# Shaping a nanobody against a PadR family regulator

The starting design was a 113-residue nanobody, modelled with its CDR2 and CDR3 against a PadR family transcriptional regulator from Lactobacillaceae. Nothing here was measured experimentally: all structures and binding effects are computational predictions.

Target sequence: MKGKEIILGILQDGPHTGYEINDIFQTRLNHFFDGTFGMIYPTLKKLEIEGLVSKEQVAQTDKPNKNVYSITPAGEKVFSVALLKPTSDEVLKSDFLMRLYFSEHLPEEQVIAFIKEEIARKSAKLVNLKEQLNQWVGSGMTTTQKIAFNYGIAYYKSTLAVLNDTLAQYKNGAE

Starting nanobody: DVQLQASGGGSVQAGGSLRLSCVASQNIFDFWSLGWYRQVPGSQRERVALIYDTIIQYAGSVEGRFTISRDNAKNSIYLQMNNLKPEDSAVYYCRASRGFIYWGQGTQVTVSS

The predicted pose of the binder on its target:
């Protein structure tokens, strides 16, 4: 699914501001989608022009009006069609893995530093993903959403196991 | 975590009125979509009414008869249902959403002819 279709999916559950859509991307979908959040407002404008979302200005006390977006019936049809398409292959982009691939001639200390940094990053993401899952279970998370979150947990656990084992091998070899 | 408790269902004659209430365990009014949905056995849940800040949306089948409202001080939303029809019979659910969806337990509304 593309960024515009994901925005339609978010709006299928009710109206949102562009700020709220961005917040959902950053706090919930960041584990599944490495999209540019700077494209949200241009994409919302495109969706409005295409008649797939509607925009309404809402007055605020002592603040500028906010733009609230709602999905239209046409937008719901576009999202439904997109959801039924065959899934595309994953595109794995890892700066860590790419640097590791080319690290033959780097000092061992530098390679260990890359591994430690990635362990710290993935450990924090795993903790965050587990907290999100625990917060939402039993409150309204769908069965398919639970599958997606558990998939992410397994990914972080498995990759961390490899990295921790690799780091332990370096410590044993250095002793 | 948000917990929702719906109440106010019951049996009524066609043309009658009912008022549904839903109480949230915490403040859910800023940046939340709040709504009422209904489900007849064998059908998908359908949105009946939604409130988001000052925006209110109704299903066409209930517009002019139902009114959604909220009381921020009581962490509550309401659905005033007037001129009820037998086709309004369903289990009614309150819902709160801010990315993730929270559902209340259903409350049965039965409208007899």
């Amino acid at each position: 699914m593309k960024g515009k279709e994901i925005i339609l999916g978010i709006l299928q559950d009710g109206p949102h501001t562009g700020y709220e859509i961005n917040d959902i991307f950053q706090t919930r979908l960041n584990h599944f989608f490495d999209g540019t959040f700077g494209m949200i407002y241009p994409t919302l404008k495109k969706l409005e022009i295409e008649g797939l979302v509607s925009k309404e200005q809402v007055a605020q006390t002592d603040k500028p009006n906010k733009n609230v977006y709602s999905i239209t019936p046409a937008g719901e049809k576009v999202f439904s069609v997109a959801l039924l398409k065959p899934t595309s292959d994953e595109v794995l982009k890892s700066d860590f893995l790419m640097r590791l691939y080319f690290s033959e001639h780097l000092p061992e200390e530098q390679v260990i530093a890359f591994i430690k940094e990635e362990i710290a990053r993935k450990s924090a993401k795993l903790v965050n993903l587990k907290e999100q899952l625990n917060q939402w279970v039993g409150s309204g998370m769908t069965t398919t959403q639970k599958i997606a979150f558990n998939y992410g947990i397994a990914y972080y656990k498995s990759t961390l196991a490899v990295l921790n084992d690799t780091l332990a091998q370096y410590k044993n070899g250095a002793e | 975590d948000v917990q929702l408790q719906a109440s106010g269902g019951g049996s009524v004659q066609a043309g009658g009125s009912l008022r549904l209430s839903c109480v949230a365990s915490q403040n859910i009014f800023d940046f939340w979509s709040l709504g009422w949905y209904r489900q007849v056995p064998g059908s998908q849940r359908e949105r009946v009414a939604l409130i988001y800040d000052t925006i209110i949306q109704y299903a066409g089948s209930v517009e002019g008869r139902f009114t959604i409202s909220r009381d921020n001080a009581k962490n509550s939303i309401y659905l005033q249902m007037n001129n009820l029809k037998p086709e309004d019979s369903a289990v009614y659910y309150c819902r709160a959403s801010r990315g993730f969806i929270y559902w209340g337990q259903g409350t049965q509304v039965t409208v007899s002819s």

Numbering runs sequentially along each chain, not by an antibody scheme. In the binder's CDR2, L50 and Y52 rested on the target's P15, with Y52 also touching V68 and hydrogen-bonding to E20. The binder's I55 lay across E56, V58 and V68 on the target's strands, while its D53 formed a salt bridge with K66 and its Q57 a hydrogen bond with S70. In CDR3, R95 engaged the target's D13, the G99 backbone bonded to the target's R28, and F100 leaned on the target's W136.

## I101->Y

Introducing I101->Y in CDR3 gave tighter predicted binding. The isoleucine had only grazed the target's D13, S139 and G140. Tyrosine lay against D13 and hydrogen-bonded to it, and its backbone bonded to that of G140. Nearby, the binder's R98 gained a backbone hydrogen bond to R28, and F100 reached the target's Q145. A broad ring with a polar tip probably suited this acidic edge better than a branched hydrocarbon. The substitution was carried forward.

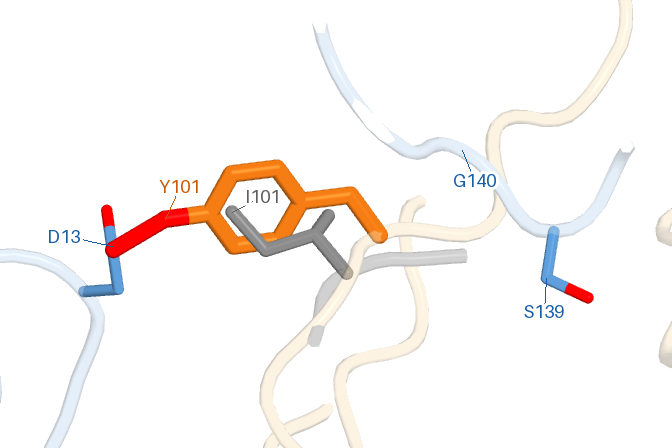
I101->Y beside the target's D13, S139 and G140, with the old side chain gray, the new one orange and target residues blue. Here and below, any dashes link polar atoms that lie close in one sampled model; the text goes by what most predictions agree on, which may be fewer bonds.

## F31->D and S97->L

The candidate with F31->D in CDR1 and S97->L in CDR3 was predicted to be neither a gain nor a loss against the best design so far. F31 had brushed the target's E20, and the aspartate found no lasting partner. L97 settled against the target's D13, where serine had made no stable contact. The binder's F100 picked up Q135 but left M141 and Q145, and R98 lost its bond to R28. These shifts may have cancelled out, and the pair was not kept.

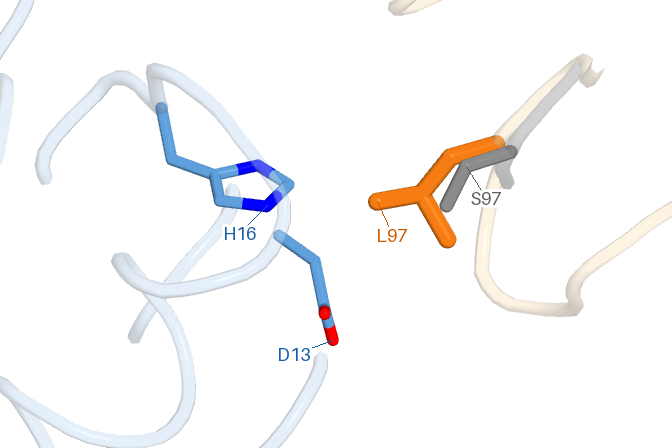
S97->L near the target's D13 and H16.

## S33->T, R95->I and F100->Y

In silico, S33->T, R95->I and F100->Y together lowered affinity sharply, and the candidate was dropped. It could not be placed reliably on the target, so only the old contacts offer clues. The binder's S33 and R95 had both hydrogen-bonded to the backbone of the target's D13, a bond an isoleucine side chain cannot make. F100 had nestled among the target's R28, W136, M141, Q145 and F149, where an added hydroxyl might not fit. Any of the substitutions could have been responsible.

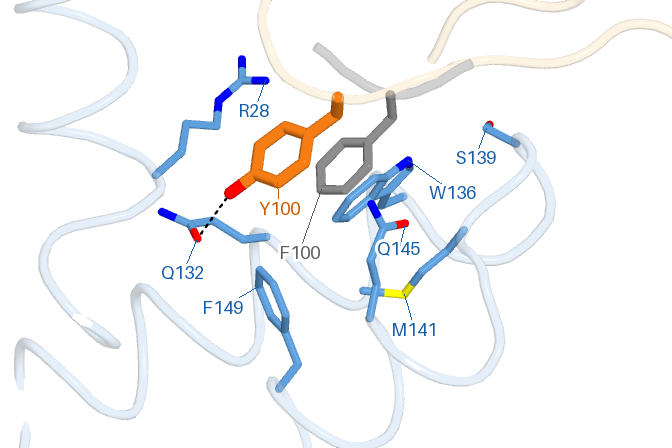
F100->Y among the target's R28, Q132, W136, S139, M141, Q145 and F149.

## L50->Y, D53->Q and R98->D

When L50->Y, D53->Q and R98->D were introduced, predicted binding became much looser, with no trustworthy placement. The binder's L50 had sat on the target's P15, D53 had paired with K66, and the R98 backbone had bonded to R28. The candidate thus added bulk, removed a salt bridge's charge and reversed a CDR3 charge all at once, leaving the cause open. It was set aside.

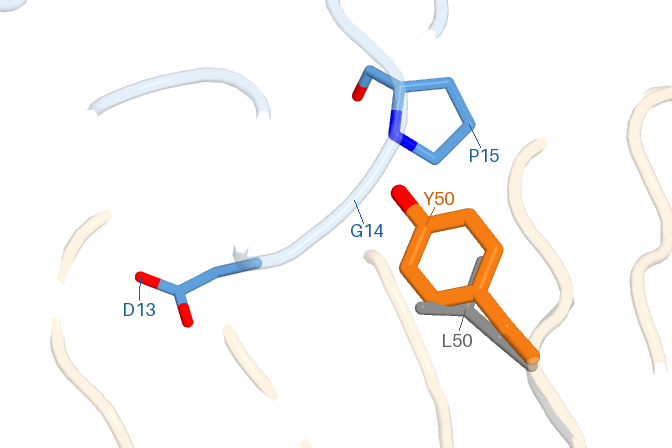
L50->Y near the target's D13, G14 and P15, with the variant laid onto the earlier design's pose.

## F31->D and S33->N

The CDR1 candidate with F31->D and S33->N was a keeper, predicted to bind better than the best design so far. Serine had bonded to the backbone of the target's D13. Asparagine instead lay against G14 and bonded to the backbone of P15, while the binder's R95 moved snugly against D13. D31 ended up near the target's E20, a like-charge encounter that should be unfavorable. The amide's fit to the loop backbone is therefore the more plausible source of the gain, although neither substitution was tested alone. Both were carried forward.

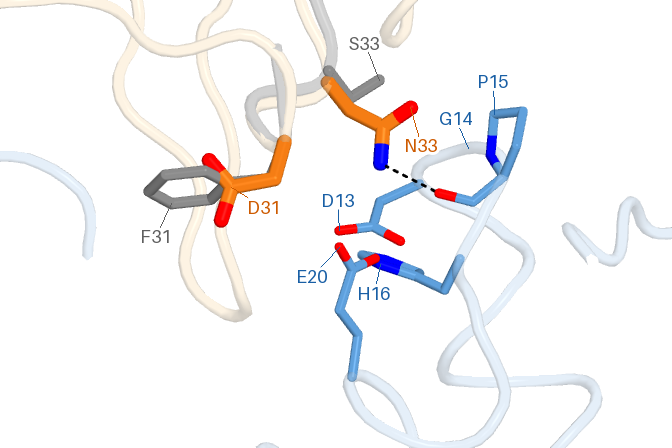
S33->N and F31->D beside the target's D13, G14, P15, H16 and E20.

## F29->D

In silico, F29->D in CDR1 lowered affinity, and it was not adopted. Neither side chain held a persistent contact with the target, so the interface contacts do not explain the loss.

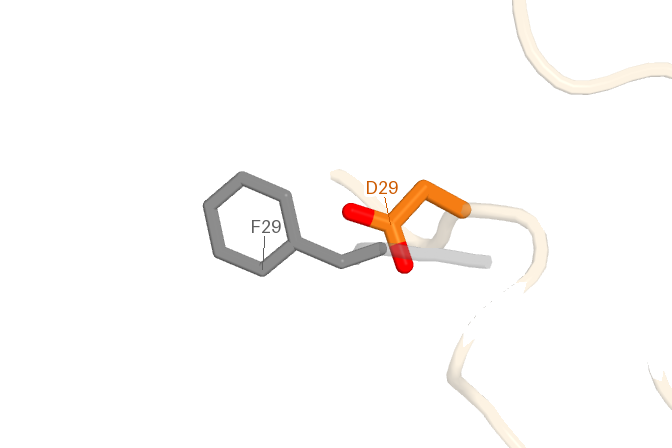
F29->D, with no target residue close enough to be drawn.

## L50->Y

Introducing L50->Y alone gave far looser predicted binding, and again no dependable binding mode emerged. The leucine had rested on the target's P15, a good nonpolar partner for a compact aliphatic group. Tyrosine was probably too large for that space. This substitution, now rejected by itself, could also have been enough to sink the earlier candidate that contained it.

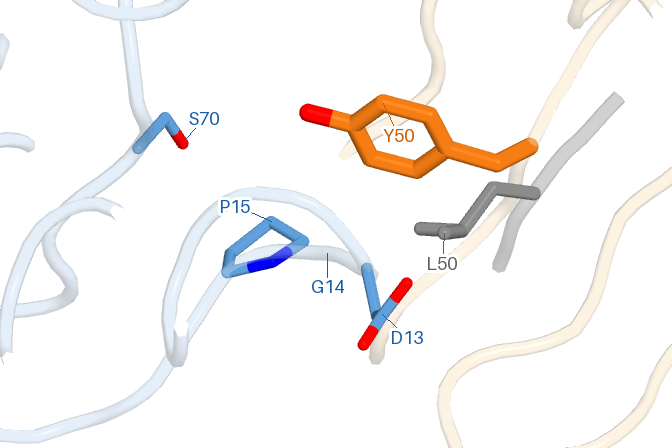
L50->Y beside the target's D13, G14, P15 and S70.

## N33->E and F100->D

The candidate with N33->E and F100->D was one to drop, predicted to bind much worse and lacking a convincing position on the target. N33 had touched the target's G14 and bonded to the P15 backbone. Glutamate cannot normally donate a hydrogen bond, and it would bring negative charge toward D13 and E20. Aspartate at 100 removed the ring that had lain against the target's R28, W136, M141 and Q145. Either change could have done the damage.

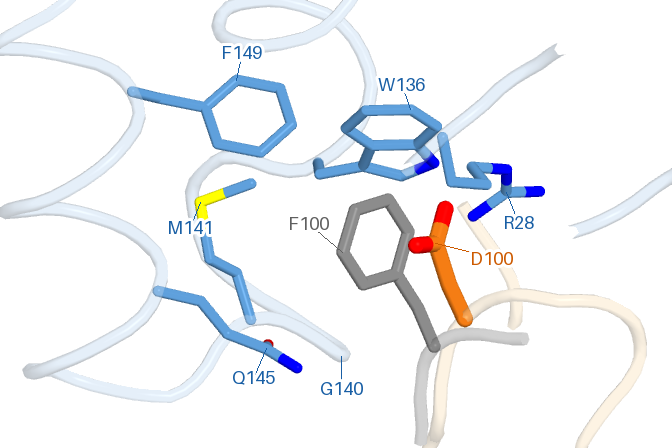
F100->D near the target's R28, W136, G140, M141, Q145 and F149, with the variant laid onto the earlier design's pose.

## I28->V

In silico, I28->V left affinity about where it was. This binder position in CDR1 had no regular contact with the target before or after, so trimming it probably mattered little. The isoleucine stayed.

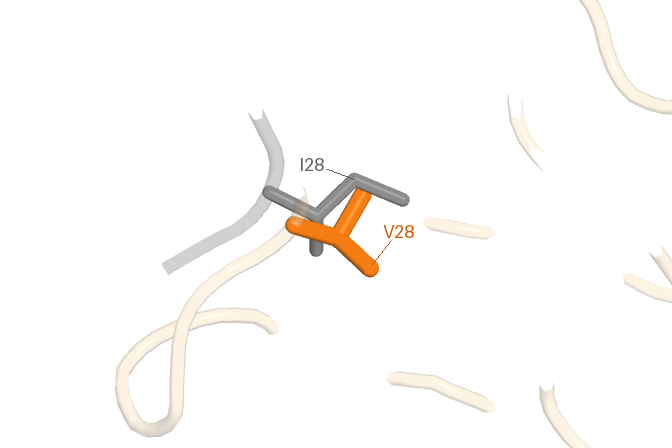
I28->V, with no target residue near enough to be shown.

## Y101->K

With Y101->K introduced, predicted binding held steady. In the best design so far, tyrosine lay against the target's D13. Lysine kept that contact and added a salt bridge, while the binder's framework R47 gained a hydrogen bond to the Q12 backbone. Charge pairing may have made up for the missing ring, suggesting that a long side chain with a polar end is what serves here. The tyrosine was retained.

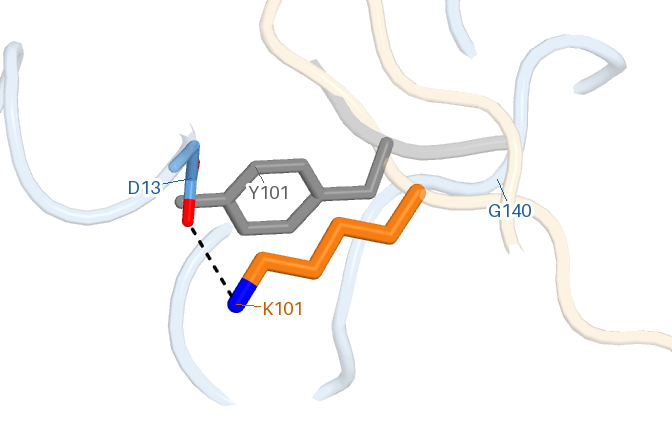
Y101->K beside the target's D13 and G140.

## F29->D, D53->L and S97->L

The candidate with F29->D, D53->L and S97->L was a keeper, with better predicted binding. L53 kept the aspartate's contact with the target's V58, now hydrocarbon against hydrocarbon, but gave up the salt bridge to K66. The binder's D31 took over that bridge and no longer sat close to E20. L97 traded serine's hydrogen bond to the target's D13 for close contact with it, while D29 still had no lasting partner.

Elsewhere in the binder, R47 bonded to the Q12 backbone and F100 reached Q132, while N33 eased off G14 and R95 off the side of D13. F29->D had hurt alone and S97->L had been part of a neutral pair, so D53->L and the rearranged charges are a tempting explanation, but an unproven one. All three substitutions were carried forward.

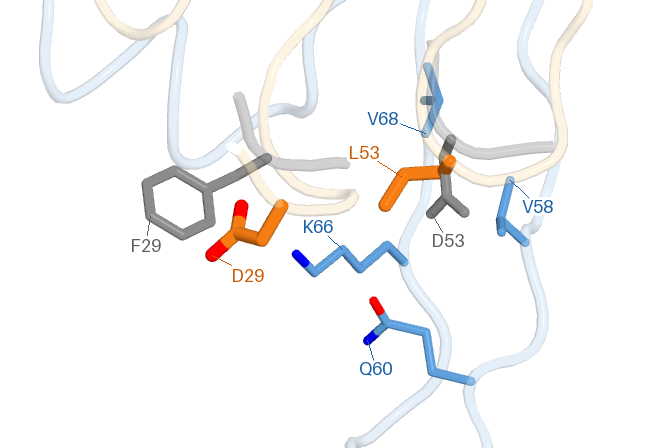
D53->L and F29->D, shown with the target's V58, Q60, K66 and V68.

## T54->K, F100->K and Y102->I

In silico, T54->K, F100->K and Y102->I cut affinity heavily, and the candidate was discarded with its placement unresolved. The binder's T54 had only skimmed the target's V58. F100, however, had lain against R28, Q132, Q135 and W136, and Y102 had bonded to Q135 and touched S139. Losing both rings, and perhaps bringing lysine near the positive R28, plausibly undid the CDR3 grip, though T54->K may have contributed.

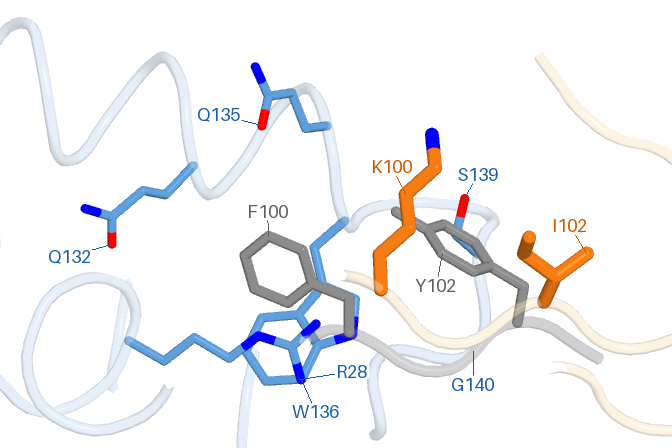
F100->K and Y102->I near the target's R28, Q132, Q135, W136, S139 and G140.

## I55->F

Introducing I55->F in CDR2 gave much looser predicted binding. Isoleucine had spanned the target's E56, V58 and V68. Phenylalanine kept E56 and V58 but touched P15 in place of V68. Although the binder's Y52 drew closer to E20, Q57 lost its hydrogen bond to S70 and R47 its bond to the Q12 backbone. The larger ring apparently shifted the binder off a surface that isoleucine fitted well, and it was rejected.

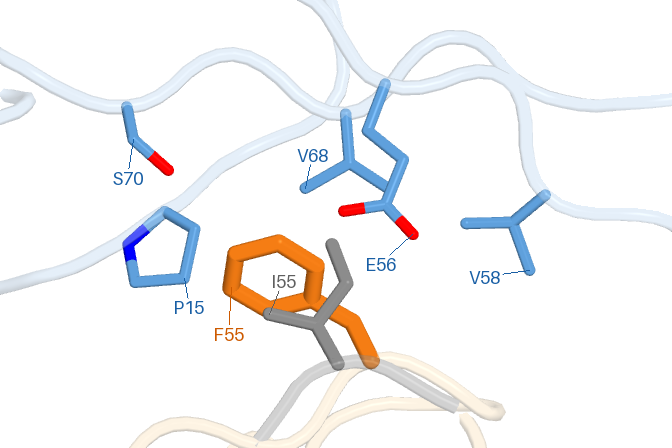
I55->F against the target's P15, E56, V58, V68 and S70.

## L53->E and Y101->I

The candidate with L53->E and Y101->I was dropped, being predicted to bind far worse. E53 looked reasonable, keeping contact with the target's V58 and forming a salt bridge with K66. Y101, though, had by now come to lie against the target's D13, W136 and G140, with a hydrogen bond to Q145 and a backbone bond to W136. Isoleucine kept only the D13 contact. That loss agrees with the earlier benefit of I101->Y, although a cost from E53 cannot be excluded.

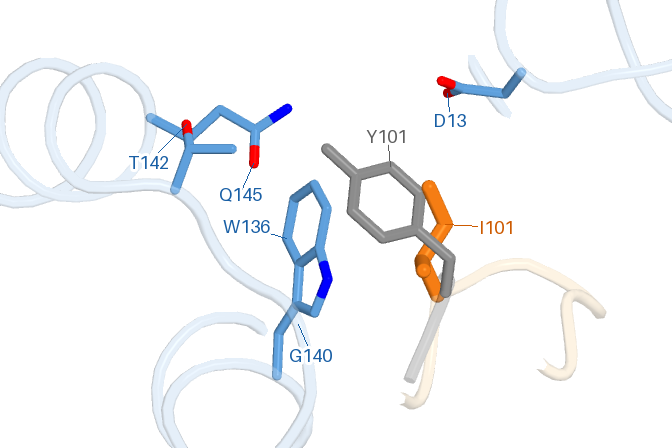
Y101->I near the target's D13, W136, G140, T142 and Q145.

## N33->V and Y52->N

In silico, N33->V and Y52->N greatly reduced affinity, and neither was kept. V33 touched the target's G14 and P15 but could not make asparagine's bond to the P15 backbone. N52 still touched P15 and bonded to E20, and even added a bond to the P15 backbone, but it lost V68. The binder's L50 slid from P15 to G14, Q57 let go of S70, Y101 lost its bond to W136, and D31 again approached E20. A new salt bridge from R47 to the target's E76 evidently did not offset this wider slippage.

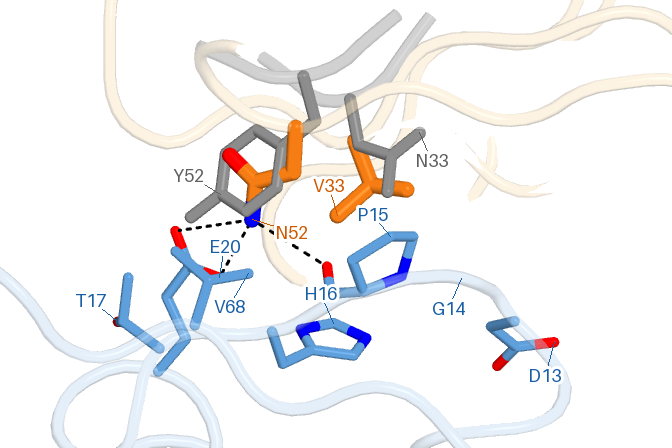
Y52->N and N33->V beside the target's D13, G14, P15, H16, T17, E20 and V68.

## What the target wants from a binder

The best design overall carried F29->D, F31->D, S33->N, D53->L, S97->L and I101->Y. It was predicted to bind far better than the start, with moderate confidence in the modelled interface.

Final nanobody: DVQLQASGGGSVQAGGSLRLSCVASQNIDDDWNLGWYRQVPGSQRERVALIYLTIIQYAGSVEGRFTISRDNAKNSIYLQMNNLKPEDSAVYYCRALRGFYYWGQGTQVTVSS

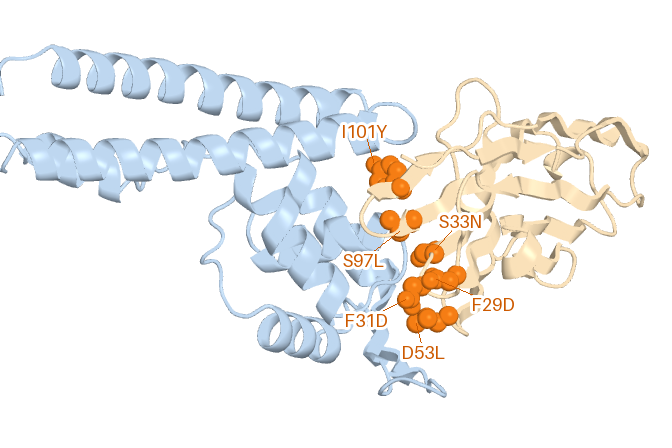
The whole final complex, with the target pale blue, the binder pale orange and side chains that differ from the start as orange spheres.

Along the target's loop and neighboring Q12 and D13, the predictions favored binder side chains that donate hydrogen bonds to the backbone: N33, R47 and R95, with L97 resting against D13. Over the target's P15, V58 and V68, they favored compact aliphatic residues at binder positions 50, 55 and probably 53, together with Y52, which also bonded to E20. Around the edge, the binder's D31 paired with K66 and Q57 with S70.

Near the target's R28 and its Q132 to Q145 stretch, the predictions favored an aromatic CDR3: F100, Y101 and Y102, with framework W103 bonding to S139 through its backbone. Position 101 appeared to need reach and a polar tip, since lysine matched tyrosine in one background and isoleucine fell short.

The clearest things to avoid were tyrosine at 50 and phenylalanine at 55, each strongly disfavored alone. Every candidate that replaced F100, or put threonine, glutamate or valine at 33, also fared much worse, though always alongside other substitutions. The predictions thus favored matching side-chain size and hydrogen bonding to the surface over simply adding bulk or salt bridges.